Student: The target is a bacterial DUF5615 domain-containing protein: MNLVADESLLGAIIDRLRADGHTVRAIRDTNGGAPDTDVLTIAVNEHAVLLTQDKDFGELVFRNRLTHTGIVLIRLTGMSADDRAQLVSEVIRDHANELPTAFTVVSNNGVRIRPVTPP

The starting nanobody, numbered sequentially like the target, is: QWQLVESGGGLVQAGGSLRLSCTASGFRIRLYGMGWYRQTAGNEREWVAFINLAGSTKYADSVEGRFTISRDNAKNTVYLQMNSLKPEDTAVYYCAAILSDDFDSEPDYYWGQGTPVTVSS

The predicted pose of the binder on its target:
Amino acid sequence: MNLVADESLLGAIIDRLRADGHTVRAIRDTNGGAPDTDVLTIAVNEHAVLLTQDKDFGELVFRNRLTHTGIVLIRLTGMSADDRAQLVSEVIRDHANELPTAFTVVSNNGVRIRPVTPP
Amino acid sequence: QWQLVESGGGLVQAGGSLRLSCTASGFRIRLYGMGWYRQTAGNEREWVAFINLAGSTKYADSVEGRFTISRDNAKNTVYLQMNSLKPEDTAVYYCAAILSDDFDSEPDYYWGQGTPVTVSS
Repeated sequence: MNLVADESLLGAIIDRLRADGHTVRAIRDTNGGAPDTDVLTIAVNEHAVLLTQDKDFGELVFRNRLTHTGIVLIRLTGMSADDRAQLVSEVIRDHANELPTAFTVVSNNGVRIRPVTPP
Repeated sequence: QWQLVESGGGLVQAGGSLRLSCTASGFRIRLYGMGWYRQTAGNEREWVAFINLAGSTKYADSVEGRFTISRDNAKNTVYLQMNSLKPEDTAVYYCAAILSDDFDSEPDYYWGQGTPVTVSS
């Protein structure tokens, strides 16, 4: 799966997703300092799902209905890096066909998938 | 096809105990917060207990100290251990998967079918 990780995303999550066989562009490595809208544009141009832990970035996209090719906002607290990476790995695996057309939130209270273009 | 099936309800004397089970199929509870609710005739469903993905729990004041929610992700099952039961605990008990978050204006749930519990005095 094509994934873009913004600078907020925990490195343990990136490492796990690469070990799972996903293609992950880490913005910190390729486009460090890029504004949120540039990060979104990069993800859209690559047809990638954008992974972020930045609630403000997620809010911007969601409330303004910005065009995207899948957003996963990760809001996990009180979990180890390994537990977070395992959980995100499972979400991507189980919902791979849904994520590219959805705004998804992963929180301590569960996964919420919002299709952007319902049939 | 998602399904939640509760079991373990029945008739019990006041002061007794019951253990409710809720088994999911069609999805993994691992990815969802899970809750127990209860309903008496003519009333809205009342929240009882909640457990999040990390295992953190919360309880309604009326049951705290007497009821315990737990989850077994490997068995895809949520439990409610109910101790020191009172006649006012008599209700139909429902398991639910929580489908809402901070971005939703209203709560959203996937509901089980319910299991009746009767506590006699």

How does it sit?

Tutor: Every structure and binding outcome here is computed, not measured. In CDR1, Arg28 and Arg30 form salt bridges with an acidic target helix, while Leu31 rests on target Val91 and Asp94. CDR2 lies against the target's Asn108–Gly110 loop. In CDR3, Asp101 and Asp104 meet target arginines, and Phe103 occupies a largely hydrophobic patch.

Student: Would the F103I mutant bind more weakly or more strongly?

Tutor: Far more weakly, by prediction. The binder's ring contacts target Phe62, Leu73, Phe103 and Val105. Isoleucine yields no reliable pose, suggesting that hydrophobicity alone is insufficient.

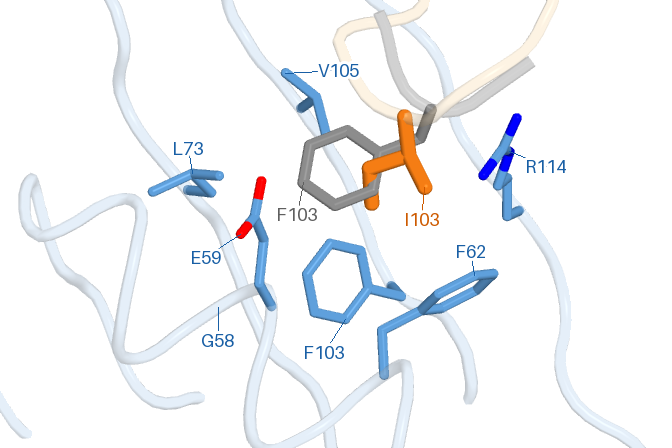
F103I near target Phe62, Leu73 and Phe103, with the old side chain gray, the new orange and target residues blue. Throughout, dashed lines are the polar contacts of just the one model drawn; only those that persist from model to model count as bonds in the text.

Student: What's the likely effect of F103P?

Tutor: A large predicted loss, with no dependable placement. Proline removes the same ring and may also distort the loop.

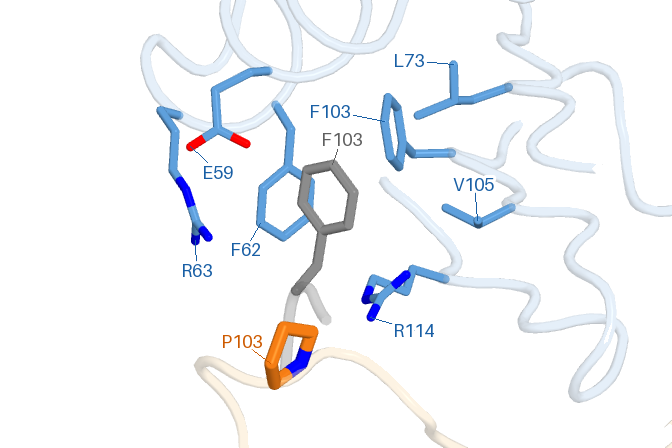
F103P laid onto the earlier pose, near target Phe62 and Leu73.

Student: Do R30K, L53P, D101W and D104Y improve binding?

Tutor: No, predicted binding is far worse, and the pose is uncertain. Both acids facing target Arg112 and Arg114 disappear, though the other mutations could share the blame.

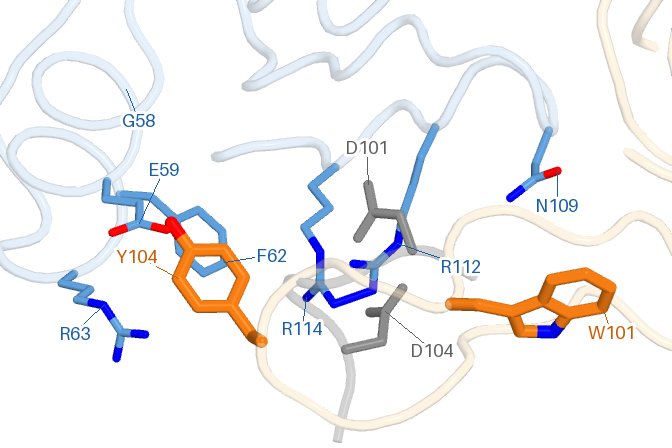
D101W and D104Y near target Arg112 and Arg114.

Student: Would N52D with D104E be weaker or stronger?

Tutor: Weaker, the prediction says. Binder Glu104 keeps both salt bridges, but Asp52 only grazes target Asn108, where asparagine packed. A charge may suit that spot poorly.

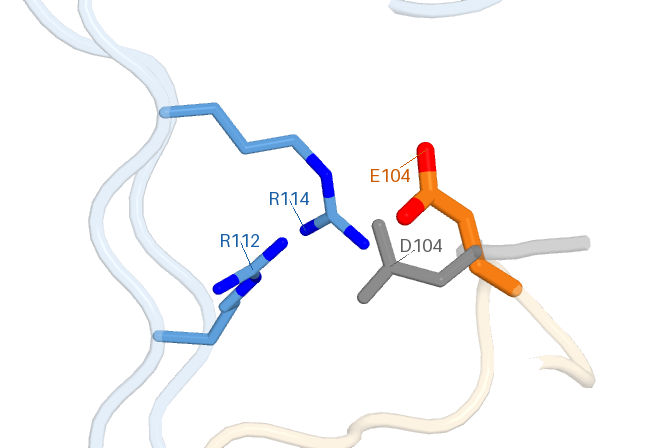
D104E beside target Arg112 and Arg114.

Student: What should G33A with F50R do?

Tutor: No real change is predicted. Binder Ala33 adds packing against target Asn109 while Arg50 largely gives it up, so the effects may be small or cancel.

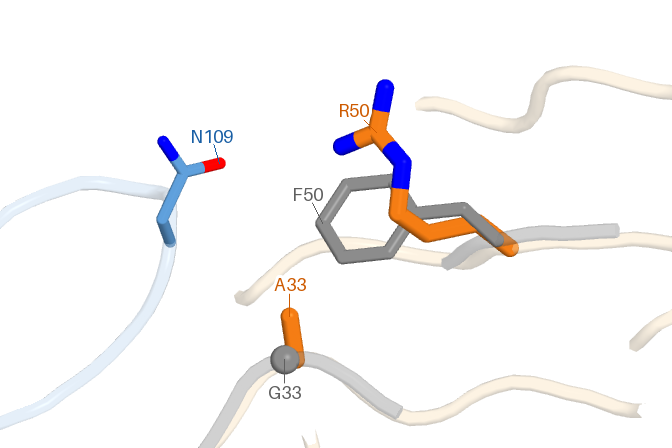
G33A and F50R around target Asn109.

Student: Do L99Y, S100R, D101A and F103G help?

Tutor: No, modelled binding falls sharply, with no settled pose. The binder sheds its Phe103 ring and Asp101 charge, both plausible causes, though neither is isolated here.

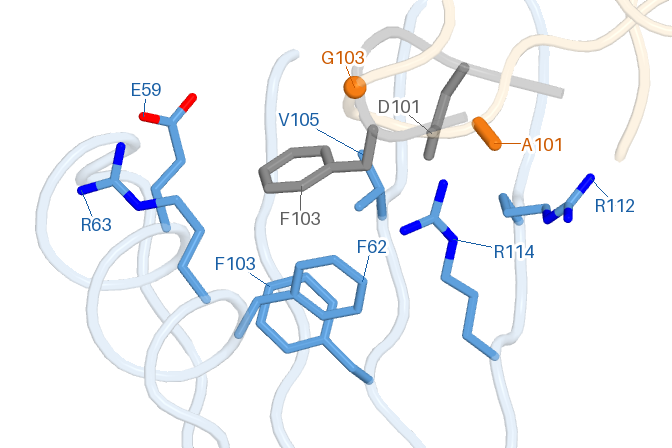
F103G and D101A near target Phe62, Val105 and Arg114.

Student: Is D101F alone weaker or stronger?

Tutor: Far weaker, by prediction. Binder Asp101 lies against target Val105 and pairs with Arg114. Phenylalanine gives no trustworthy pose, perhaps because a bulky, neutral ring cannot replace that pairing.

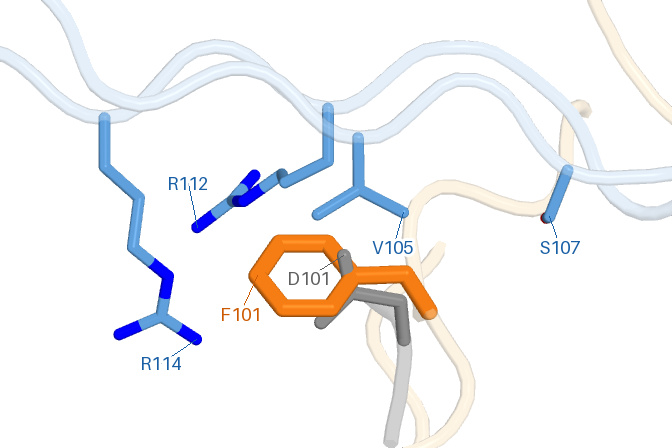
D101F near target Val105, Arg112 and Arg114.

Student: What's the likely effect of F50T with D104Q?

Tutor: Little predicted change, so the start remains the current lead. Binder Thr50 lets go of target Asn109, while Gln104 hydrogen-bonds to both target arginines. A neutral polar group apparently can serve at 104.

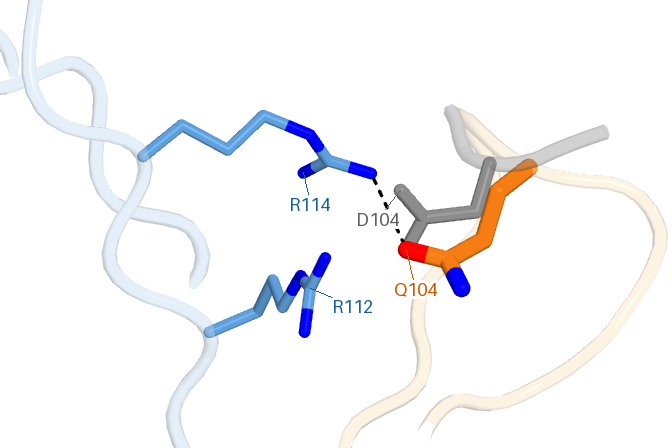
D104Q beside target Arg112 and Arg114.

Student: Does D104E by itself improve binding?

Tutor: Yes, predicted binding rises, making this the current lead. Binder Glu104 trades its salt bridges for packing against target Arg112, and binder Phe103 gains contact with target Gly58. The longer side chain may seat the loop better. This also points to N52D as the liability in the earlier pair.

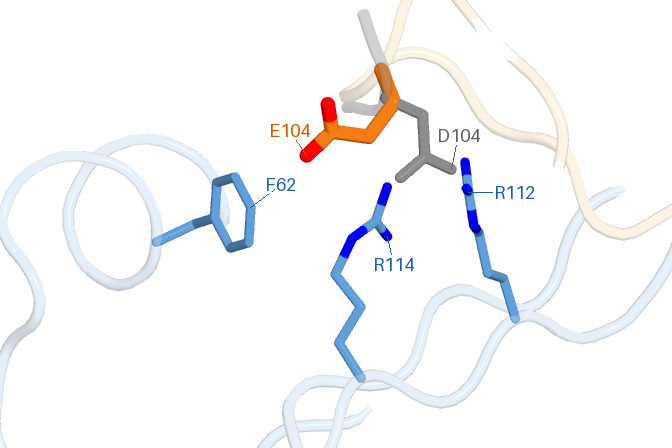
D104E with target Phe62, Arg112 and Arg114.

Student: Would R28Q, R30Y, Y32S and D101N weaken or strengthen that lead?

Tutor: They are predicted to weaken it greatly. Binder Tyr30 makes new helix contacts, but positions 28, 30 and 101 all lose salt bridges, and Ser32 lacks tyrosine's hydrogen bond to target His95. Lost charge pairing probably contributes.

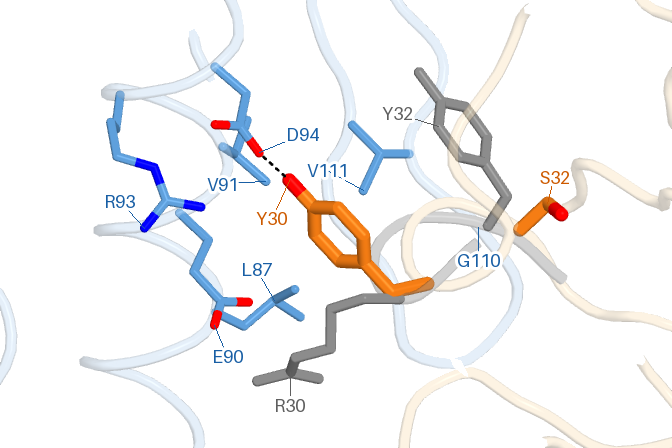
R30Y and Y32S near target Leu87, Glu90 and Asp94.

Student: What should I expect from R28N with L53N?

Tutor: A large predicted loss. Binder Asn28 swaps salt bridges with target Glu90 and Asp94 for a hydrogen bond to Glu90. Binder Asn53 adds hydrogen bonds to target Ser107 and Asn108 but leaves Gly110. Those bonds may not repay the cost of shedding water.

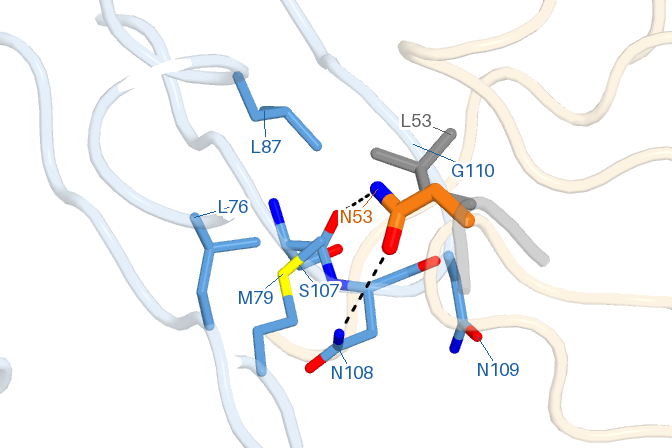
L53N near target Leu87, Ser107 and Asn108.

Student: Does L31P with F50V bind better?

Tutor: No, it is predicted to be far worse, with no convincing pose. Binder Leu31 shares a backbone hydrogen bond with target Val111. Proline, rigid and lacking an amide hydrogen, could disrupt that arrangement.

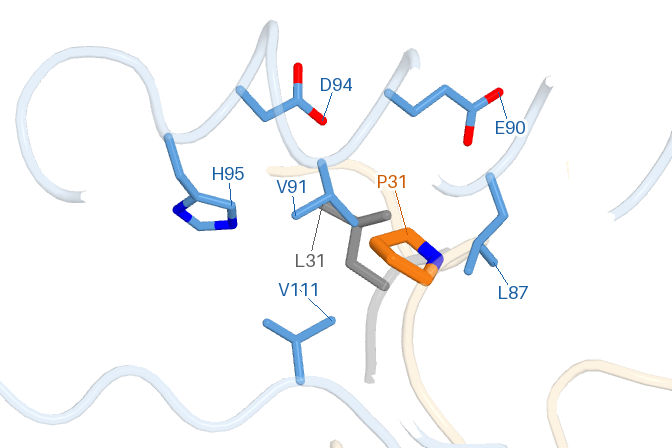
L31P near target Val91, Asp94 and Val111.

Student: Would F50I be weaker or stronger?

Tutor: Probably neither; predicted binding is roughly equal. Isoleucine drops the contact with target Asn109, so the binder's ring here seems dispensable.

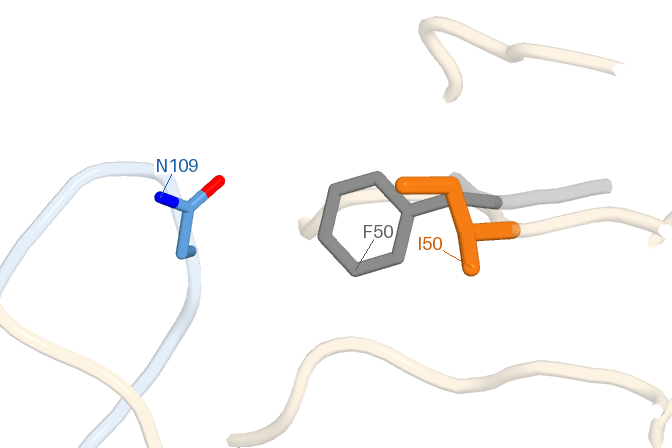
F50I near target Asn109.

Student: What's the likely effect of L31F with G33K?

Tutor: A predicted gain, and both mutations join the current lead. Binder Phe31 keeps leucine's contacts and extends its packing to target Leu87, Glu90, His95 and Val111, while Lys33 leans on target Asn109. The ring may fill the space between helix and strand better, though this pair cannot assign credit.

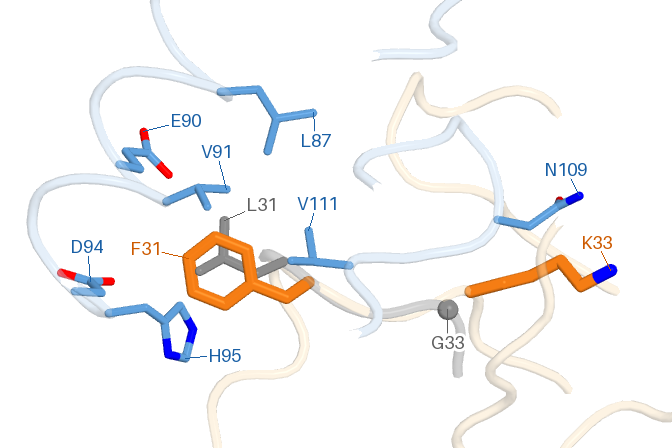
L31F and G33K near target Leu87, Val91 and Asn109.

Student: Do N52L and A54I help?

Tutor: No, expected binding drops steeply. Binder Ile54 touches target Met79 as alanine did, but Leu52 only brushes target Asn108. Since aspartate also loosened that contact, asparagine may fit particularly well, although extra bulk at 54 could hurt too.

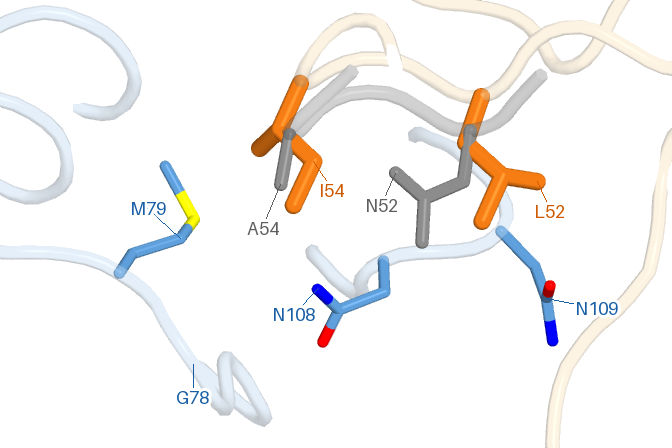
A54I and N52L near target Met79 and Asn108.

Student: Would the reversal F31L be weaker or stronger?

Tutor: Much weaker, by prediction. Leucine keeps the backbone bond to target Val111 but loses Leu87, Glu90, Val91 and His95. With binder Lys33 unchanged, this isolates the ring's value in the current lead.

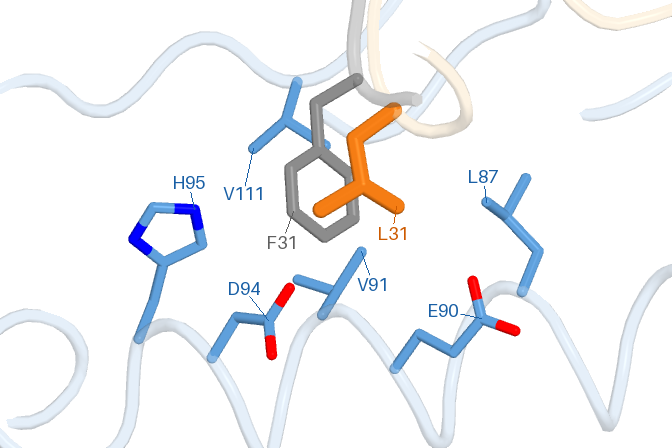
F31L near target Leu87, Val91 and Val111.

Student: What is L53Q likely to do?

Tutor: A large loss is predicted, with no reliable placement. Binder Leu53 nestles between target Leu87, Asn108 and Gly110. Together with the asparagine mutant, this suggests a preference for a nonpolar side chain.

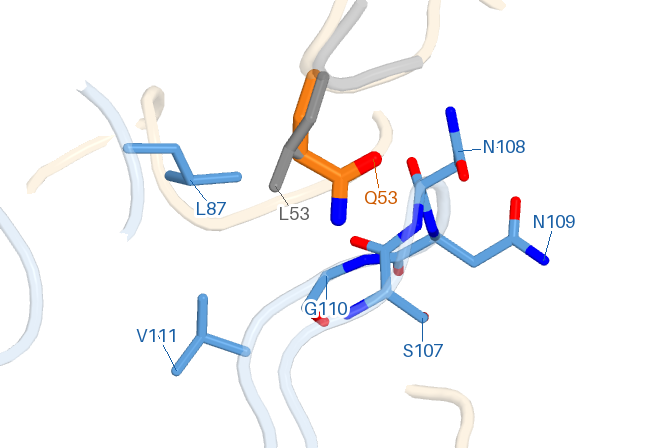
L53Q laid onto the earlier pose, near target Leu87, Asn108 and Gly110.

Student: Do F31M, N52L, L99I and D101Y improve binding?

Tutor: No, computed binding is far worse, and the pose is unresolved. Removing the binder's Phe31 ring and Asp101 charge echoes earlier losses, but the individual effects cannot be separated.

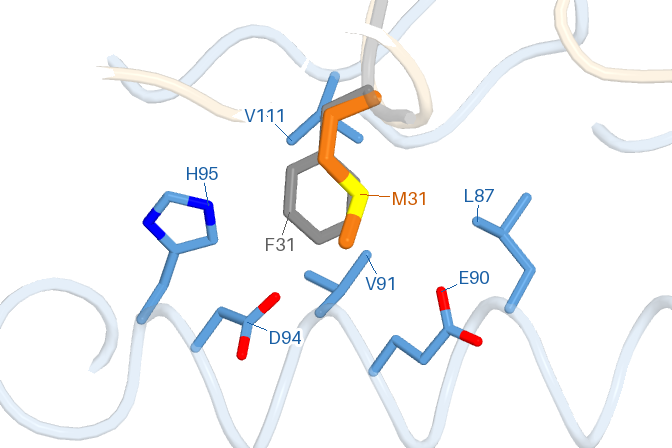
F31M near target Leu87, Val91 and Val111.

Student: Would I98M, L99I, D102E and S105P be weaker or stronger?

Tutor: Stronger, the prediction says, and all are kept. Binder Ile99 packs against target Val111 and Arg112, retaining its backbone hydrogen bond. Binder Glu102 switches its salt bridge from target Lys55 to Arg75, though it nears the like-charged Glu59. Binder Met98 and Pro105 make little or no contact, so any contribution from them is unexplained. No single mutation can take the credit.

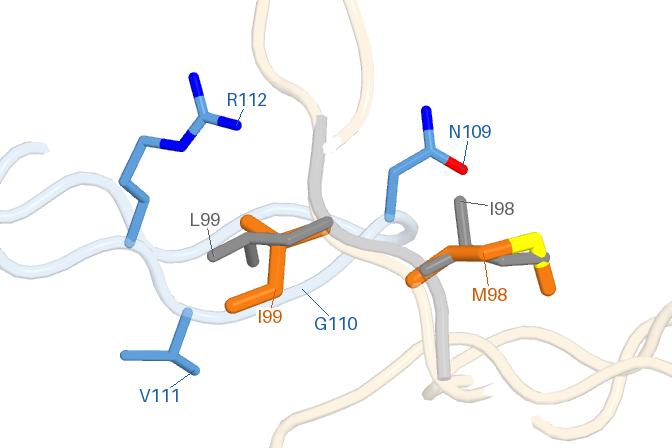
L99I and I98M near target Asn109, Val111 and Arg112.

Student: Which design comes out best overall?

Tutor: That one, carrying L31F, G33K, I98M, L99I, D102E, D104E and S105P. Its interface is confidently modelled, and it is predicted to bind far better than the start: QWQLVESGGGLVQAGGSLRLSCTASGFRIRFYKMGWYRQTAGNEREWVAFINLAGSTKYADSVEGRFTISRDNAKNTVYLQMNSLKPEDTAVYYCAAMISDEFEPEPDYYWGQGTPVTVSS

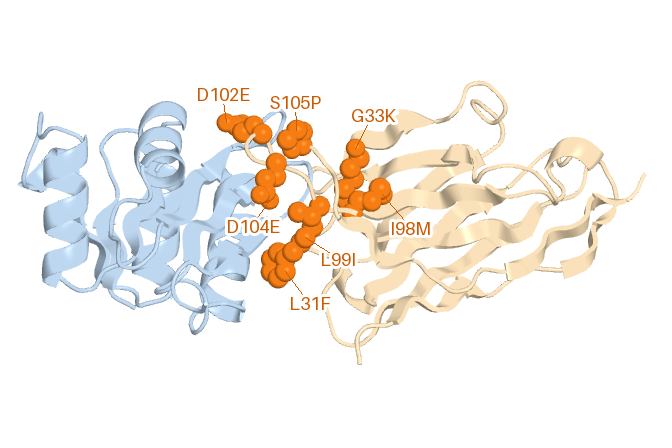
The final complex, with the target pale blue, the binder pale orange and side chains that differ from the start as orange spheres.

Student: So what does this target want from a binder?

Tutor: The predictions favor two aromatic anchors on the binder: Phe31 between the target's Leu87–Asp94 helix and Val111, and Phe103 in the patch around target Phe62 and Leu73. Against the target's Asn108 loop, they favor nonpolar Leu53 and probably Asn52.

They also favor matching charges: binder Arg28 and Arg30 facing the acidic helix, and Asp101 facing target Arg114. At binder position 104, glutamate does best among those tried, and it pairs with both target arginines in the final model. Binder position 50 seems tolerant.

They argue against shrinking either anchor, making 53 polar, replacing Asp101 with an aromatic residue, or, more tentatively, placing proline at 31 or 53, where the binder's backbone bonds to the target.